# Antibody Fv design against a Sediminicola DUF1508 domain-containing protein

Target sequence (residues cited without a prefix): MIEIKKYNENVYRFRVTASTGHAILESIDFSNMEDIKNSVTELQASLNERKVFERRTDHSGKFIFQLKNKDGQLIGSSLPYSSEAGMENGIKNLKTYFDTISMFPEL

Starting Fv (heavy chain H: and light chain L:, each numbered sequentially): VH: DVQLQESGPSLVKPSQTLSLTCSVTGDSITSRAWSWIRKFPGNRLEYMGYVTGDGYSFYNPSLKSRISITRDTSKNQYYLDLNSVTTEDTATYYCANNKSEYWGQGTLVTVSA VL: DIVLTQSPATLSVTPGNSVSLSCRASQSVYRGLHWYQQKSHESPRLLIKAARFLESGIPSRFSGSGSGTDFTLSINSVETEDFGMYFCQQRFILPFTFGGGTKLEIK

Modelled complex:
């Protein structure tokens, strides 16, 4: 599911969580709710493209992916995975989620 | 090179069940979600619902318990069943992947006595 | 359900001229709006995703703009192959809904 959290007056983020409660993706900072919703509706249209996922390792050697929009702007990052296979499964689950659900439950 | 093709009857009597098949080639039906869309006389389009490769379905509330969308992964097909049809269900029925990138050619189904 | 109102219902144009087609939503759909073309005896063809992204294989004379409730499909220098029906579809909230269409015809 997607949830939006307000951290202070001009800092909002969205998170995508699996049915198990495991976080798949956390967004960058957005200044308002409208920008989040515009970004996510564009993202839903582009998630099938290979270029939007960038695979990396963090400073502790764990696996993460970064998600970019069609303009090349960073939208969010995964939480760390202990294996490359776990990270790839996270990418697959994110794609499947956006293929089958149009929108934000609360949005 | 994904291709979809609808098949089924072109004429159905009121109160019967309309049953259509979509045959998918060029991709496994387990890789995407798949939808049914219909176009009424007068150019009104209606999104009917979808089924996922693992069998989860969404149905347009306007169709309520009349609709069922299912799939058979061994045949690479998915199906529409619409119960208790009336003449208002006369339309051209399309299958498509849920992102609407690939469409079948459509099949006209007439509901009349 | 979100209602999409397309205008004009019919648009007559001489090939070579440019046109704009309007789609208005009953509530904000942010950028979750697609445009389709349907010619006589053919299936719908996806043109524009997420208000502004041109689908692969679609000529560059097609473009889309807008967010929220007001959206525009523009065709720069209409060609004879462009005549037919044009539909918008919101993909923000299930069930997805379509506009009533605009018929583009030769003047």
């Amino acid at each position: 599911m997607i949830e939006i959290k307000k951290y202070n007056e001009n800092v909002y983020r969205f998170r995508v969580t699996a049915s198990t409660g495991h976080a798949i993706l956390e967004s960058i900072d957005f200044s308002n709710m409208e920008d989040i919703k515009n970004s996510v509706t564009e993202l839903q249209a582009s998630l099938n493209e290979r270029k939007v996922f960038e695979r990396r390792t963090d400073h502790s050697g764990k696996f993460i992916f970064q998600l970019k929009n069609k303009d090349g702007q960073l939208i969010g990052s995964s939480l760390p995975y202990s294996s490359e296979a776990g990270m790839e499964n996270g990418i697959k689950n994110l794609k499947t989620y956006f293929d089958t659900i149009s929108m934000f439950p609360e949005l | 090179d994904v291709q979809l093709q609808e098949s089924g009857p072109s004429l159905v009597k009121p109160s019967q069940t309309l049953s259509l098949t979509c045959s998918v080639t060029g991709d496994s039906i387990t890789s995407r979600a798949w939808s049914w869309i219909r176009k009424f006389p007068g150019n009104r389009l209606e999104y009917m619902g979808y089924v996922t490769g693992d069998g989860y379905s969404f149905y347009n509330p306007s169709l309520k318990s009349r609709i069922s969308i299912t799939r058979d992964t061994s045949k690479n097909q998915y199906y529409l069943d619409l119960n208790s049809v009336t003449t208002e269900d006369t339309a051209t029925y399309y299958c498509a992947n849920n992102k609407s990138e690939y469409w079948g050619q459509g099949t006209l189904v007439t509901v009349s006595a | 359900d979100i209602v999409l109102t397309q205008s004009p219902a019919t648009l007559s144009v001489t090939p070579g001229n440019s046109v704009s087609l309007s789609c208005r939503a009953s509530q904000s759909v942010y950028r979750g709006l697609h445009w389709y073309q349907q010619k006589s005896h053919e299936s719908p063809r996806l043109l524009i995703k997420a208000a502004r992204f041109l689908e692969s294989g679609i000529p560059s004379r097609f473009s889309g703009s807008g967010s929220g409730t007001d959206f525009t499909l523009s065709i720069n220098s209409v060609e004879t192959e462009d005549f037919g029906m044009y539909f918008c579809q919101q993909r923000f909230i299930l069930p997805f809904t379509f506009g009533g269409g605009t018929k583009l015809e030769i003047k």

All structures and effects described here come from computational prediction, and none has been confirmed by experiment.

## L:L94Y

In the starting design, the first incumbent, L:L94 of CDR-L3 rests against S102 in a target loop. L:L94Y has no appreciable predicted effect on binding, and the incumbent stays.

The tyrosine keeps that contact and adds a backbone-to-backbone hydrogen bond with S102. Elsewhere, L:K49 gains contact with A45 while L:F96 loses S102, so the changes may roughly cancel.

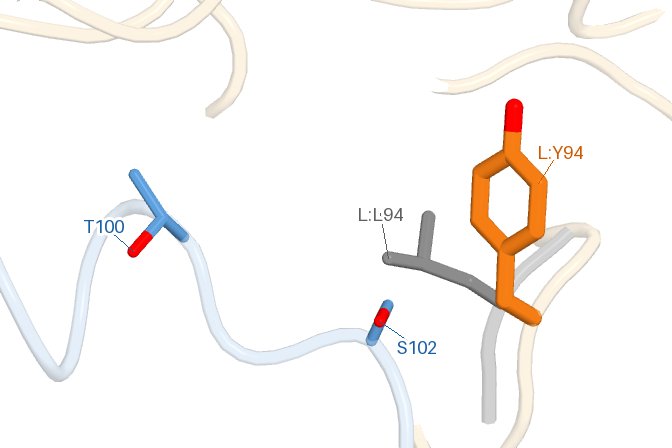
L:L94Y beside T100 and S102, with the old side chain in gray, the new one in orange and target residues in blue. These views use one predicted model apiece and draw its polar contacts as dashes; only those that persist from model to model count as bonds in the text.

## H:T52S and L:L94Y

H:T52 in CDR-H2 packs against T100, and L:L94 against S102. The predicted consequence of this pair for complex formation is a gain, and the candidate becomes the incumbent.

H:S52 only grazes T100, while L:Y94 now lies against both T100 and S102. L:K49 again gains A45, and L:F96 again loses S102. Since the tyrosine alone is neutral, the serine appears to matter, alone or in partnership with it. Removing the threonine's methyl group may let T100 settle against the ring.

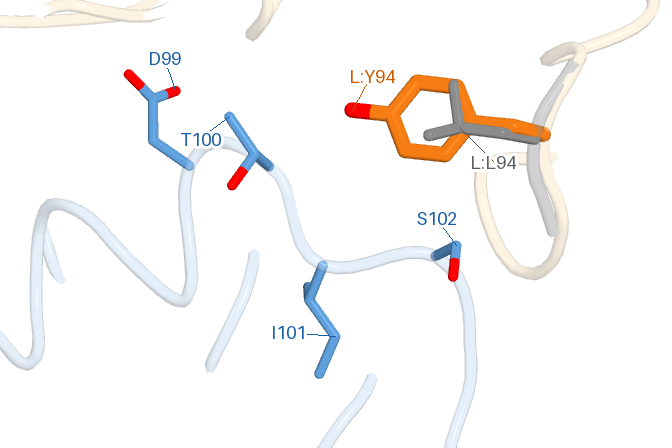
L:L94Y with target residues D99, T100, I101 and S102.

## H:Y50N, H:K99G and L:R52F

H:Y50 in CDR-H2 packs against T100. H:K99 in CDR-H3 hydrogen-bonds to the Q44 backbone and touches N48 and D99, while L:R52 in CDR-L2 forms salt bridges with E42 and D71. The predicted verdict on this variant is a severely impaired binder, and it is dropped.

No reliable complex emerges. Asparagine offers less packing surface, glycine has no side chain to reach the target, and phenylalanine cannot pair with acids. Any of these could account for the loss.

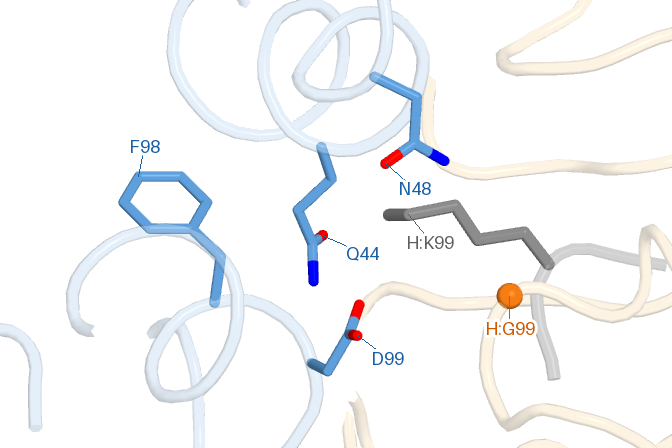
H:K99G with target residues Q44, N48, F98 and D99.

## L:Y30W

L:Y30 in CDR-L1 lies along a target helix, against E34, K37 and N38. Grafting L:Y30W onto the incumbent is predicted to loosen its grip greatly, so the tyrosine stays.

The binding mode becomes uncertain, leaving no contacts to interpret. Aromatic character alone is evidently insufficient: tryptophan is bulkier and lacks the hydroxyl, and may fit this polar helix face poorly.

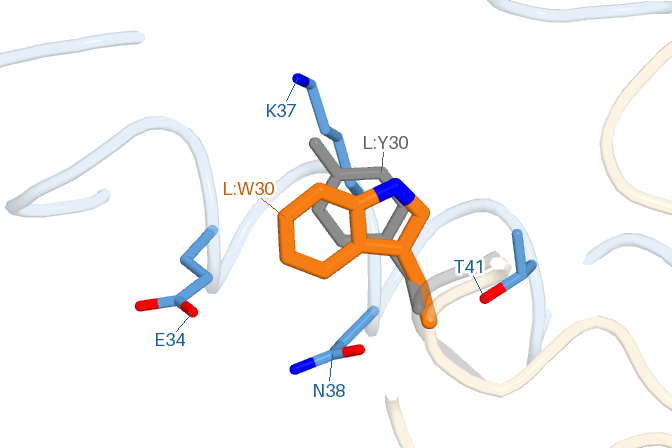
L:Y30W with target residues E34, K37, N38 and T41.

## H:S57T and L:I93L

H:S57 in CDR-H2 has no consistent target contact, and L:I93 in CDR-L3 packs against M103. When both substitutions are introduced, predicted binding holds steady, and neither is kept.

H:T57 remains clear of the target and L:L93 preserves the M103 contact, as might be expected of conservative exchanges. L:K49 no longer sits near the like-charged K70, with no evident benefit.

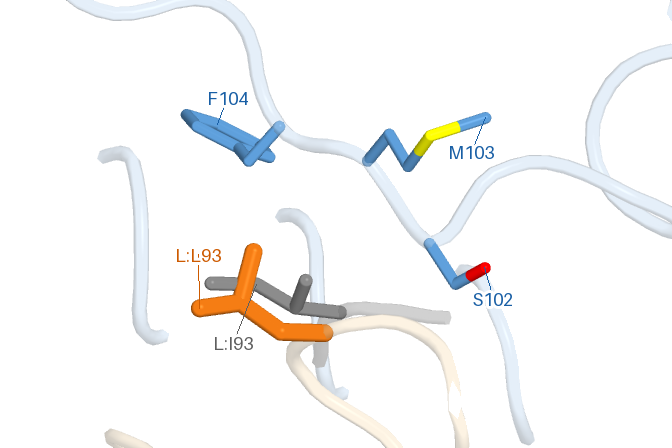
L:I93L with target residues S102, M103 and F104.

## H:R32Q, H:D54T and H:K99Q

H:R32 in CDR-H1 grazes D99, and H:D54 in CDR-H2 has no lasting contact. H:K99 bonds to the Q44 backbone and packs against N48 and D99. The combination is predicted to be favorable, and all three substitutions enter the incumbent.

H:Q99 retains the Q44 bond and adds a hydrogen bond to D99. H:Q32 lightly touches N48 and D99, H:T54 brushes T96, and the proximity of L:K49 to K70 disappears. A neutral amide can donate and accept hydrogen bonds at a lower desolvation cost than a charged group, which may suit this polar patch. The individual contributions remain unresolved.

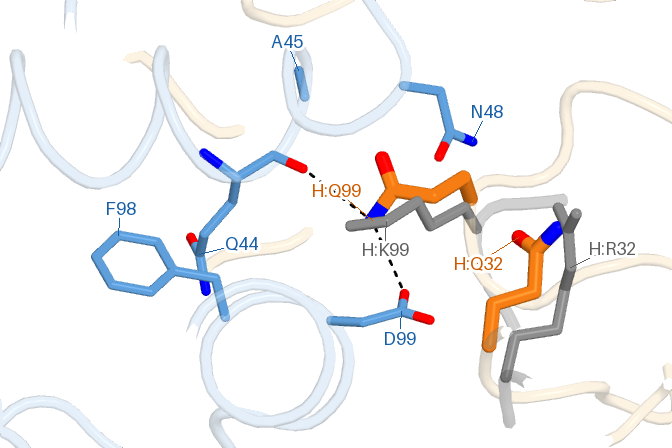
H:K99Q and H:R32Q with target residues Q44, A45, N48, F98 and D99.

## L:R31N, L:F92Y and L:Y94R

L:R31 in CDR-L1 packs against N38 and E42, forms a salt bridge with E42 and makes a backbone hydrogen bond with T41. In CDR-L3, L:F92 touches T41 and F104, and L:Y94 covers T100, I101 and S102. The computed consequence for complex formation is a large loss, and the incumbent stands.

The Fv cannot be placed with confidence. Losing the E42 charge pair is a plausible cause, but so is adding a hydroxyl near F104 or a charge against T100 and I101.

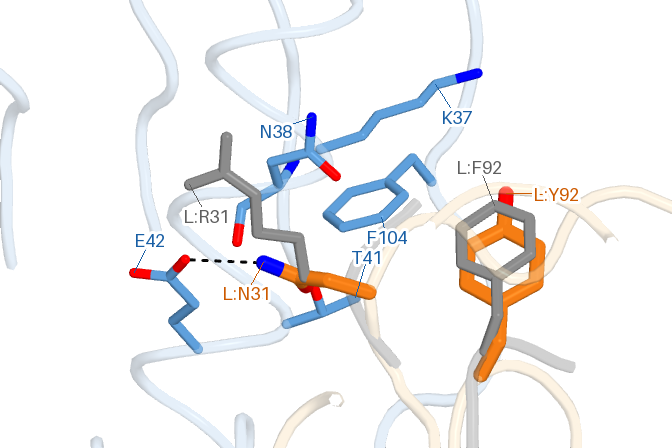
L:R31N and L:F92Y with target residues K37, N38, T41, E42 and F104.

## H:I29V

H:I29 in CDR-H1 makes no persistent contact with the target. The H:I29V variant is predicted to be an equivalent binder and is not adopted.

Valine also stays out of the interface, which probably explains the tolerance. A hydrogen bond appears between L:Y30 and K37 without changing the result.

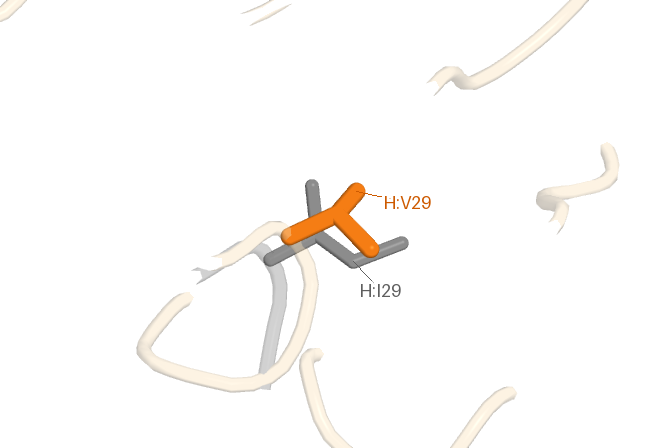
H:I29V, with no target residue near enough to draw.

## L:G32D

L:G32 in CDR-L1 just reaches T41. Placing L:G32D in the incumbent is expected to weaken its hold on the target drastically, and the glycine is retained.

No dependable pose is found. Glycine probably lets the loop approach the helix closely, whereas aspartate adds bulk beside T41 and a negative charge near E42. It could also distort the loop.

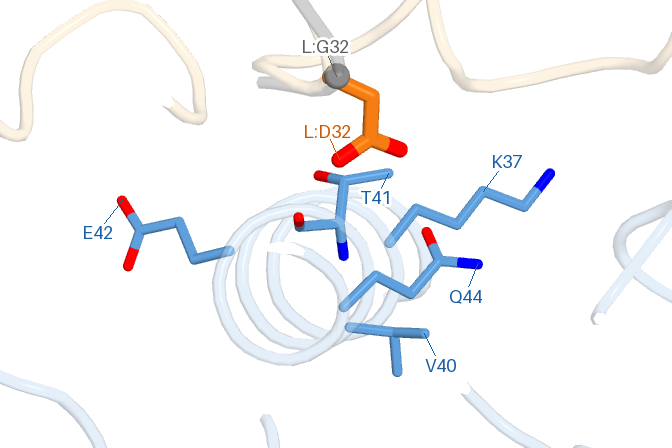
L:G32D laid onto the incumbent's pose, with target residues K37, V40, T41, E42 and Q44.

## L:Y30R and L:R31K

L:Y30 contacts E34, K37 and N38, while L:R31 engages N38, T41 and, through a salt bridge, E42. When this pair is introduced, predicted binding declines steeply, and the candidate is discarded.

The Fv adopts a different pose, with L:R30 near the like-charged R56 and L:K31 making no stable contact. Keeping a positive charge at L:31 is not enough to preserve the site in this combination. The missing ring, the missing guanidinium group or both may be responsible.

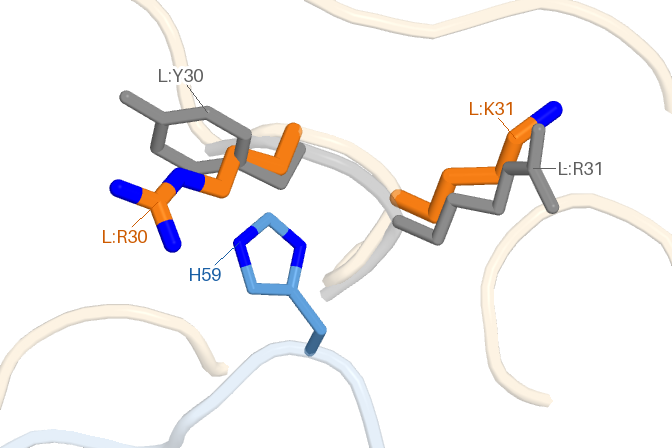
L:Y30R and L:R31K with target residue H59, the old binder laid onto the new pose.

## L:I93L

L:I93 packs against M103 and is here substituted on its own. L:I93L has essentially no predicted effect, so isoleucine stays.

Leucine makes the same contact, suggesting that M103 is indifferent to where the side chain branches.

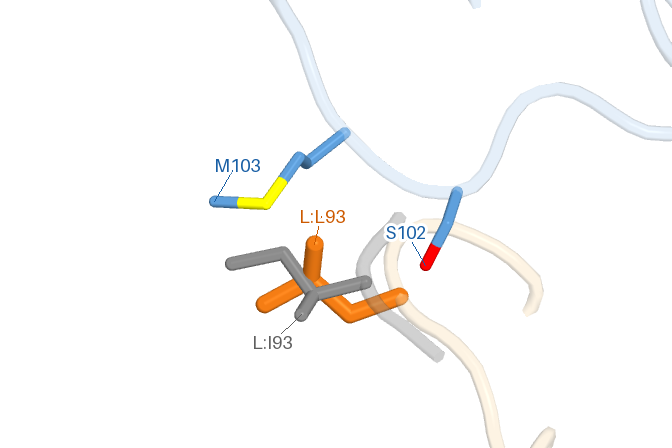
L:I93L with target residues S102 and M103.

## L:I93V

This substitution shortens the side chain that meets M103. It makes no real difference to predicted complex formation, and the incumbent is unchanged.

L:V93 loses M103 and only skims S102. The M103 contact therefore seems to contribute little.

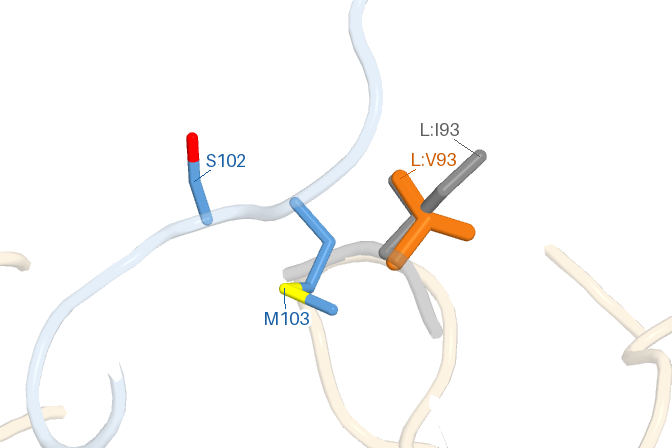
L:I93V with target residues S102 and M103.

## H:T54D, L:F92Y and L:Y94G

H:T54 brushes T96, L:F92 packs against T41 and F104, and L:Y94 spans T100 to S102. This variant is modelled as a badly impaired binder and is set aside.

No trustworthy pose results. Aspartate at H:54 is compatible with the complex in earlier incumbents, so the light-chain changes are the likelier causes. Glycine removes the side-chain packing at L:94 and may make the loop more flexible. L:F92Y is shared with another heavy loss, but is not isolated in either candidate.

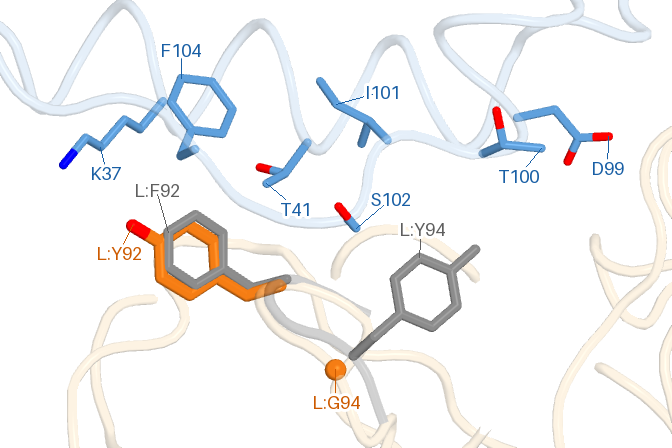
L:F92Y and L:Y94G laid onto the incumbent's pose, with target residues K37, T41, D99 to S102 and F104.

## L:Y30D, L:A50S and L:F92I

L:Y30 lies against E34, K37 and N38, L:A50 in CDR-L2 against E42, and L:F92 against T41 and F104. Grafting these substitutions onto the incumbent loosens its predicted grip severely, and none is carried forward.

The pose shifts. L:D30 packs against and hydrogen-bonds to the target's H59, L:I92 forms a backbone-to-backbone bond with T57, and L:S50 has no regular partner. Removing both aromatic rings probably undermines the original site, although the serine may contribute.

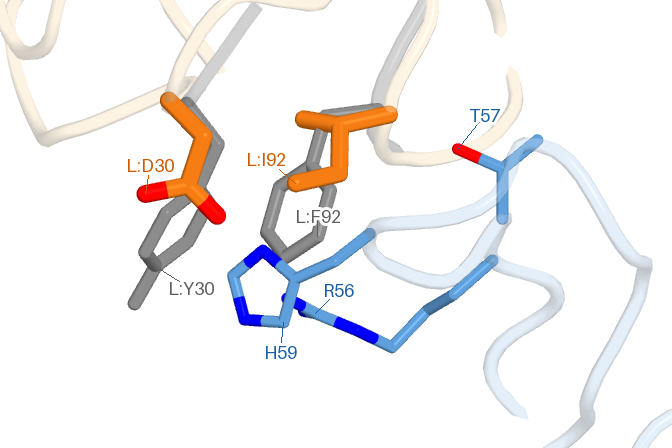
L:Y30D and L:F92I with target residues R56, T57 and H59, the old binder laid onto the new pose.

## L:A50T, L:F53Y and L:I93E

In CDR-L2, L:A50 touches E42, and L:F53 touches E42 and K70. L:I93 meets M103. With these substitutions, predicted binding declines, and the incumbent remains.

All these contacts survive, and L:Y53 adds packing and a hydrogen bond with D71, so the contacts do not readily explain the loss. Possible costs are crowding by L:T50, the charge of L:E93 against a methionine, and a new approach of L:E55 to the like-charged E49.

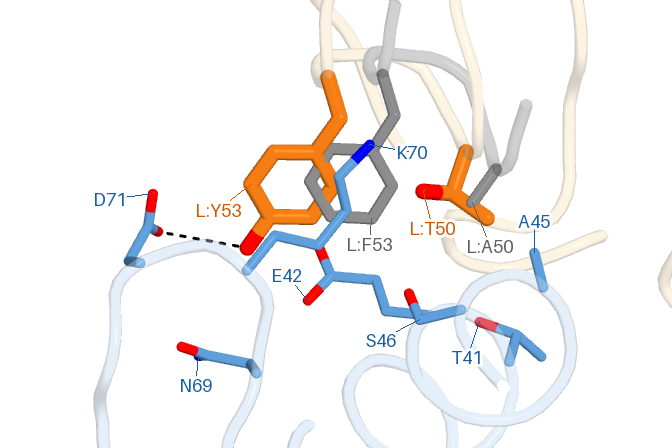
L:F53Y and L:A50T with target residues T41, E42, A45, S46, N69, K70 and D71.

## L:Y94V

L:Y94 packs against T100, I101 and S102. L:Y94V is predicted to have little or no effect, and the tyrosine is kept.

Valine touches only S102. The ring's wider coverage thus appears dispensable in this background, which cautions against crediting the earlier gain to that packing alone.

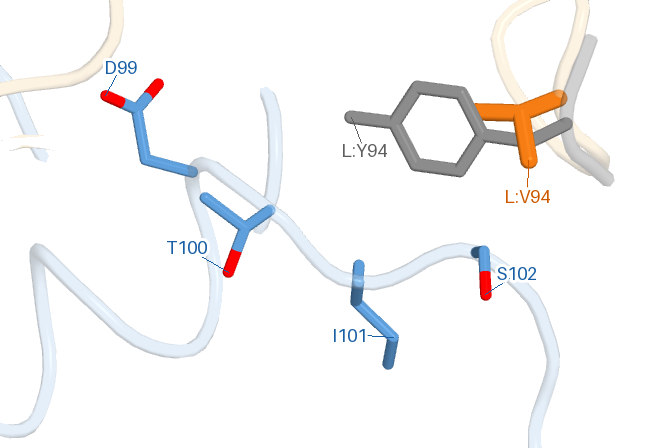
L:Y94V with target residues D99, T100, I101 and S102.

## L:F96K

L:F96 in CDR-L3 has no sustained target contact in the incumbent. The predicted consequence of L:F96K for complex formation is a gain, and the candidate becomes the incumbent.

The lysine has no steady contact either. However, H:N98 and H:Q99 now pack against D99 and L:Y94 forms a backbone-to-backbone bond with S102, while H:A33 loses its backbone bond to D99. The effect seems indirect. This position typically lies where the heavy and light chains meet, so a flexible side chain may let the loops reseat, and its charge may complement D99 from a distance.

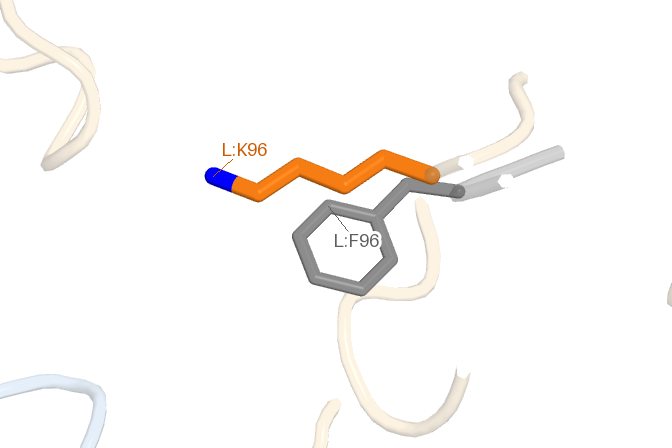
L:F96K, with no target residue near enough to draw.

## Final design

The best design carries H:R32Q, H:T52S, H:D54T, H:K99Q, L:L94Y and L:F96K. It is predicted to bind far better than the starting Fv, with a confidently modelled interface.

Final sequence: VH: DVQLQESGPSLVKPSQTLSLTCSVTGDSITSQAWSWIRKFPGNRLEYMGYVSGTGYSFYNPSLKSRISITRDTSKNQYYLDLNSVTTEDTATYYCANNQSEYWGQGTLVTVSA VL: DIVLTQSPATLSVTPGNSVSLSCRASQSVYRGLHWYQQKSHESPRLLIKAARFLESGIPSRFSGSGSGTDFTLSINSVETEDFGMYFCQQRFIYPKTFGGGTKLEIK

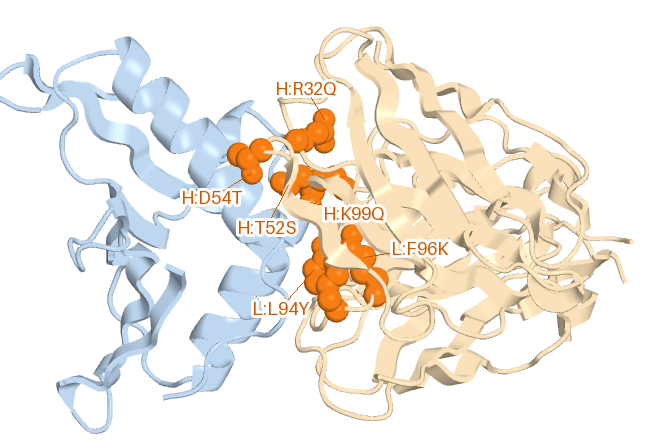
The final complex, with the target in pale blue, the binder in pale orange and side chains that differ from the start as orange spheres.

## What the target wants from a binder

Along the helix from E34 to A45, the predictions favor tyrosine at L:30, against E34, K37 and N38, and glycine at L:32, beside T41. These have the most direct support, since a single substitution at either causes a large predicted loss. The favored design also has arginines at L:31 and L:52 pairing with E42, the latter also reaching D71, and phenylalanine at L:92 against T41 and F104. L:A50 and L:F53 pack against E42. Evidence for these residues comes from contacts and combined substitutions only.

Around Q44, N48 and D99, the predictions favor hydrogen-bonding side chains. H:Q99 and L:R91 each link Q44 to D99, with L:R91 supplying a salt bridge. H:N98 bonds to D99, and H:Q32 and H:E101 bond to N48. At T100, the preferred arrangement has H:Y50 packing and bonding to the backbone, with a small serine at H:52. Lysine is favored over phenylalanine at L:96 despite its lack of direct contact. There is latitude at L:93, which accepts isoleucine, leucine or valine, and at L:94, where valine can replace tyrosine.

The predictions argue against tryptophan at L:30, aspartate at L:32, and removing several aromatic contacts or salt bridges at once. An added hydrogen bond does not by itself signal a better design.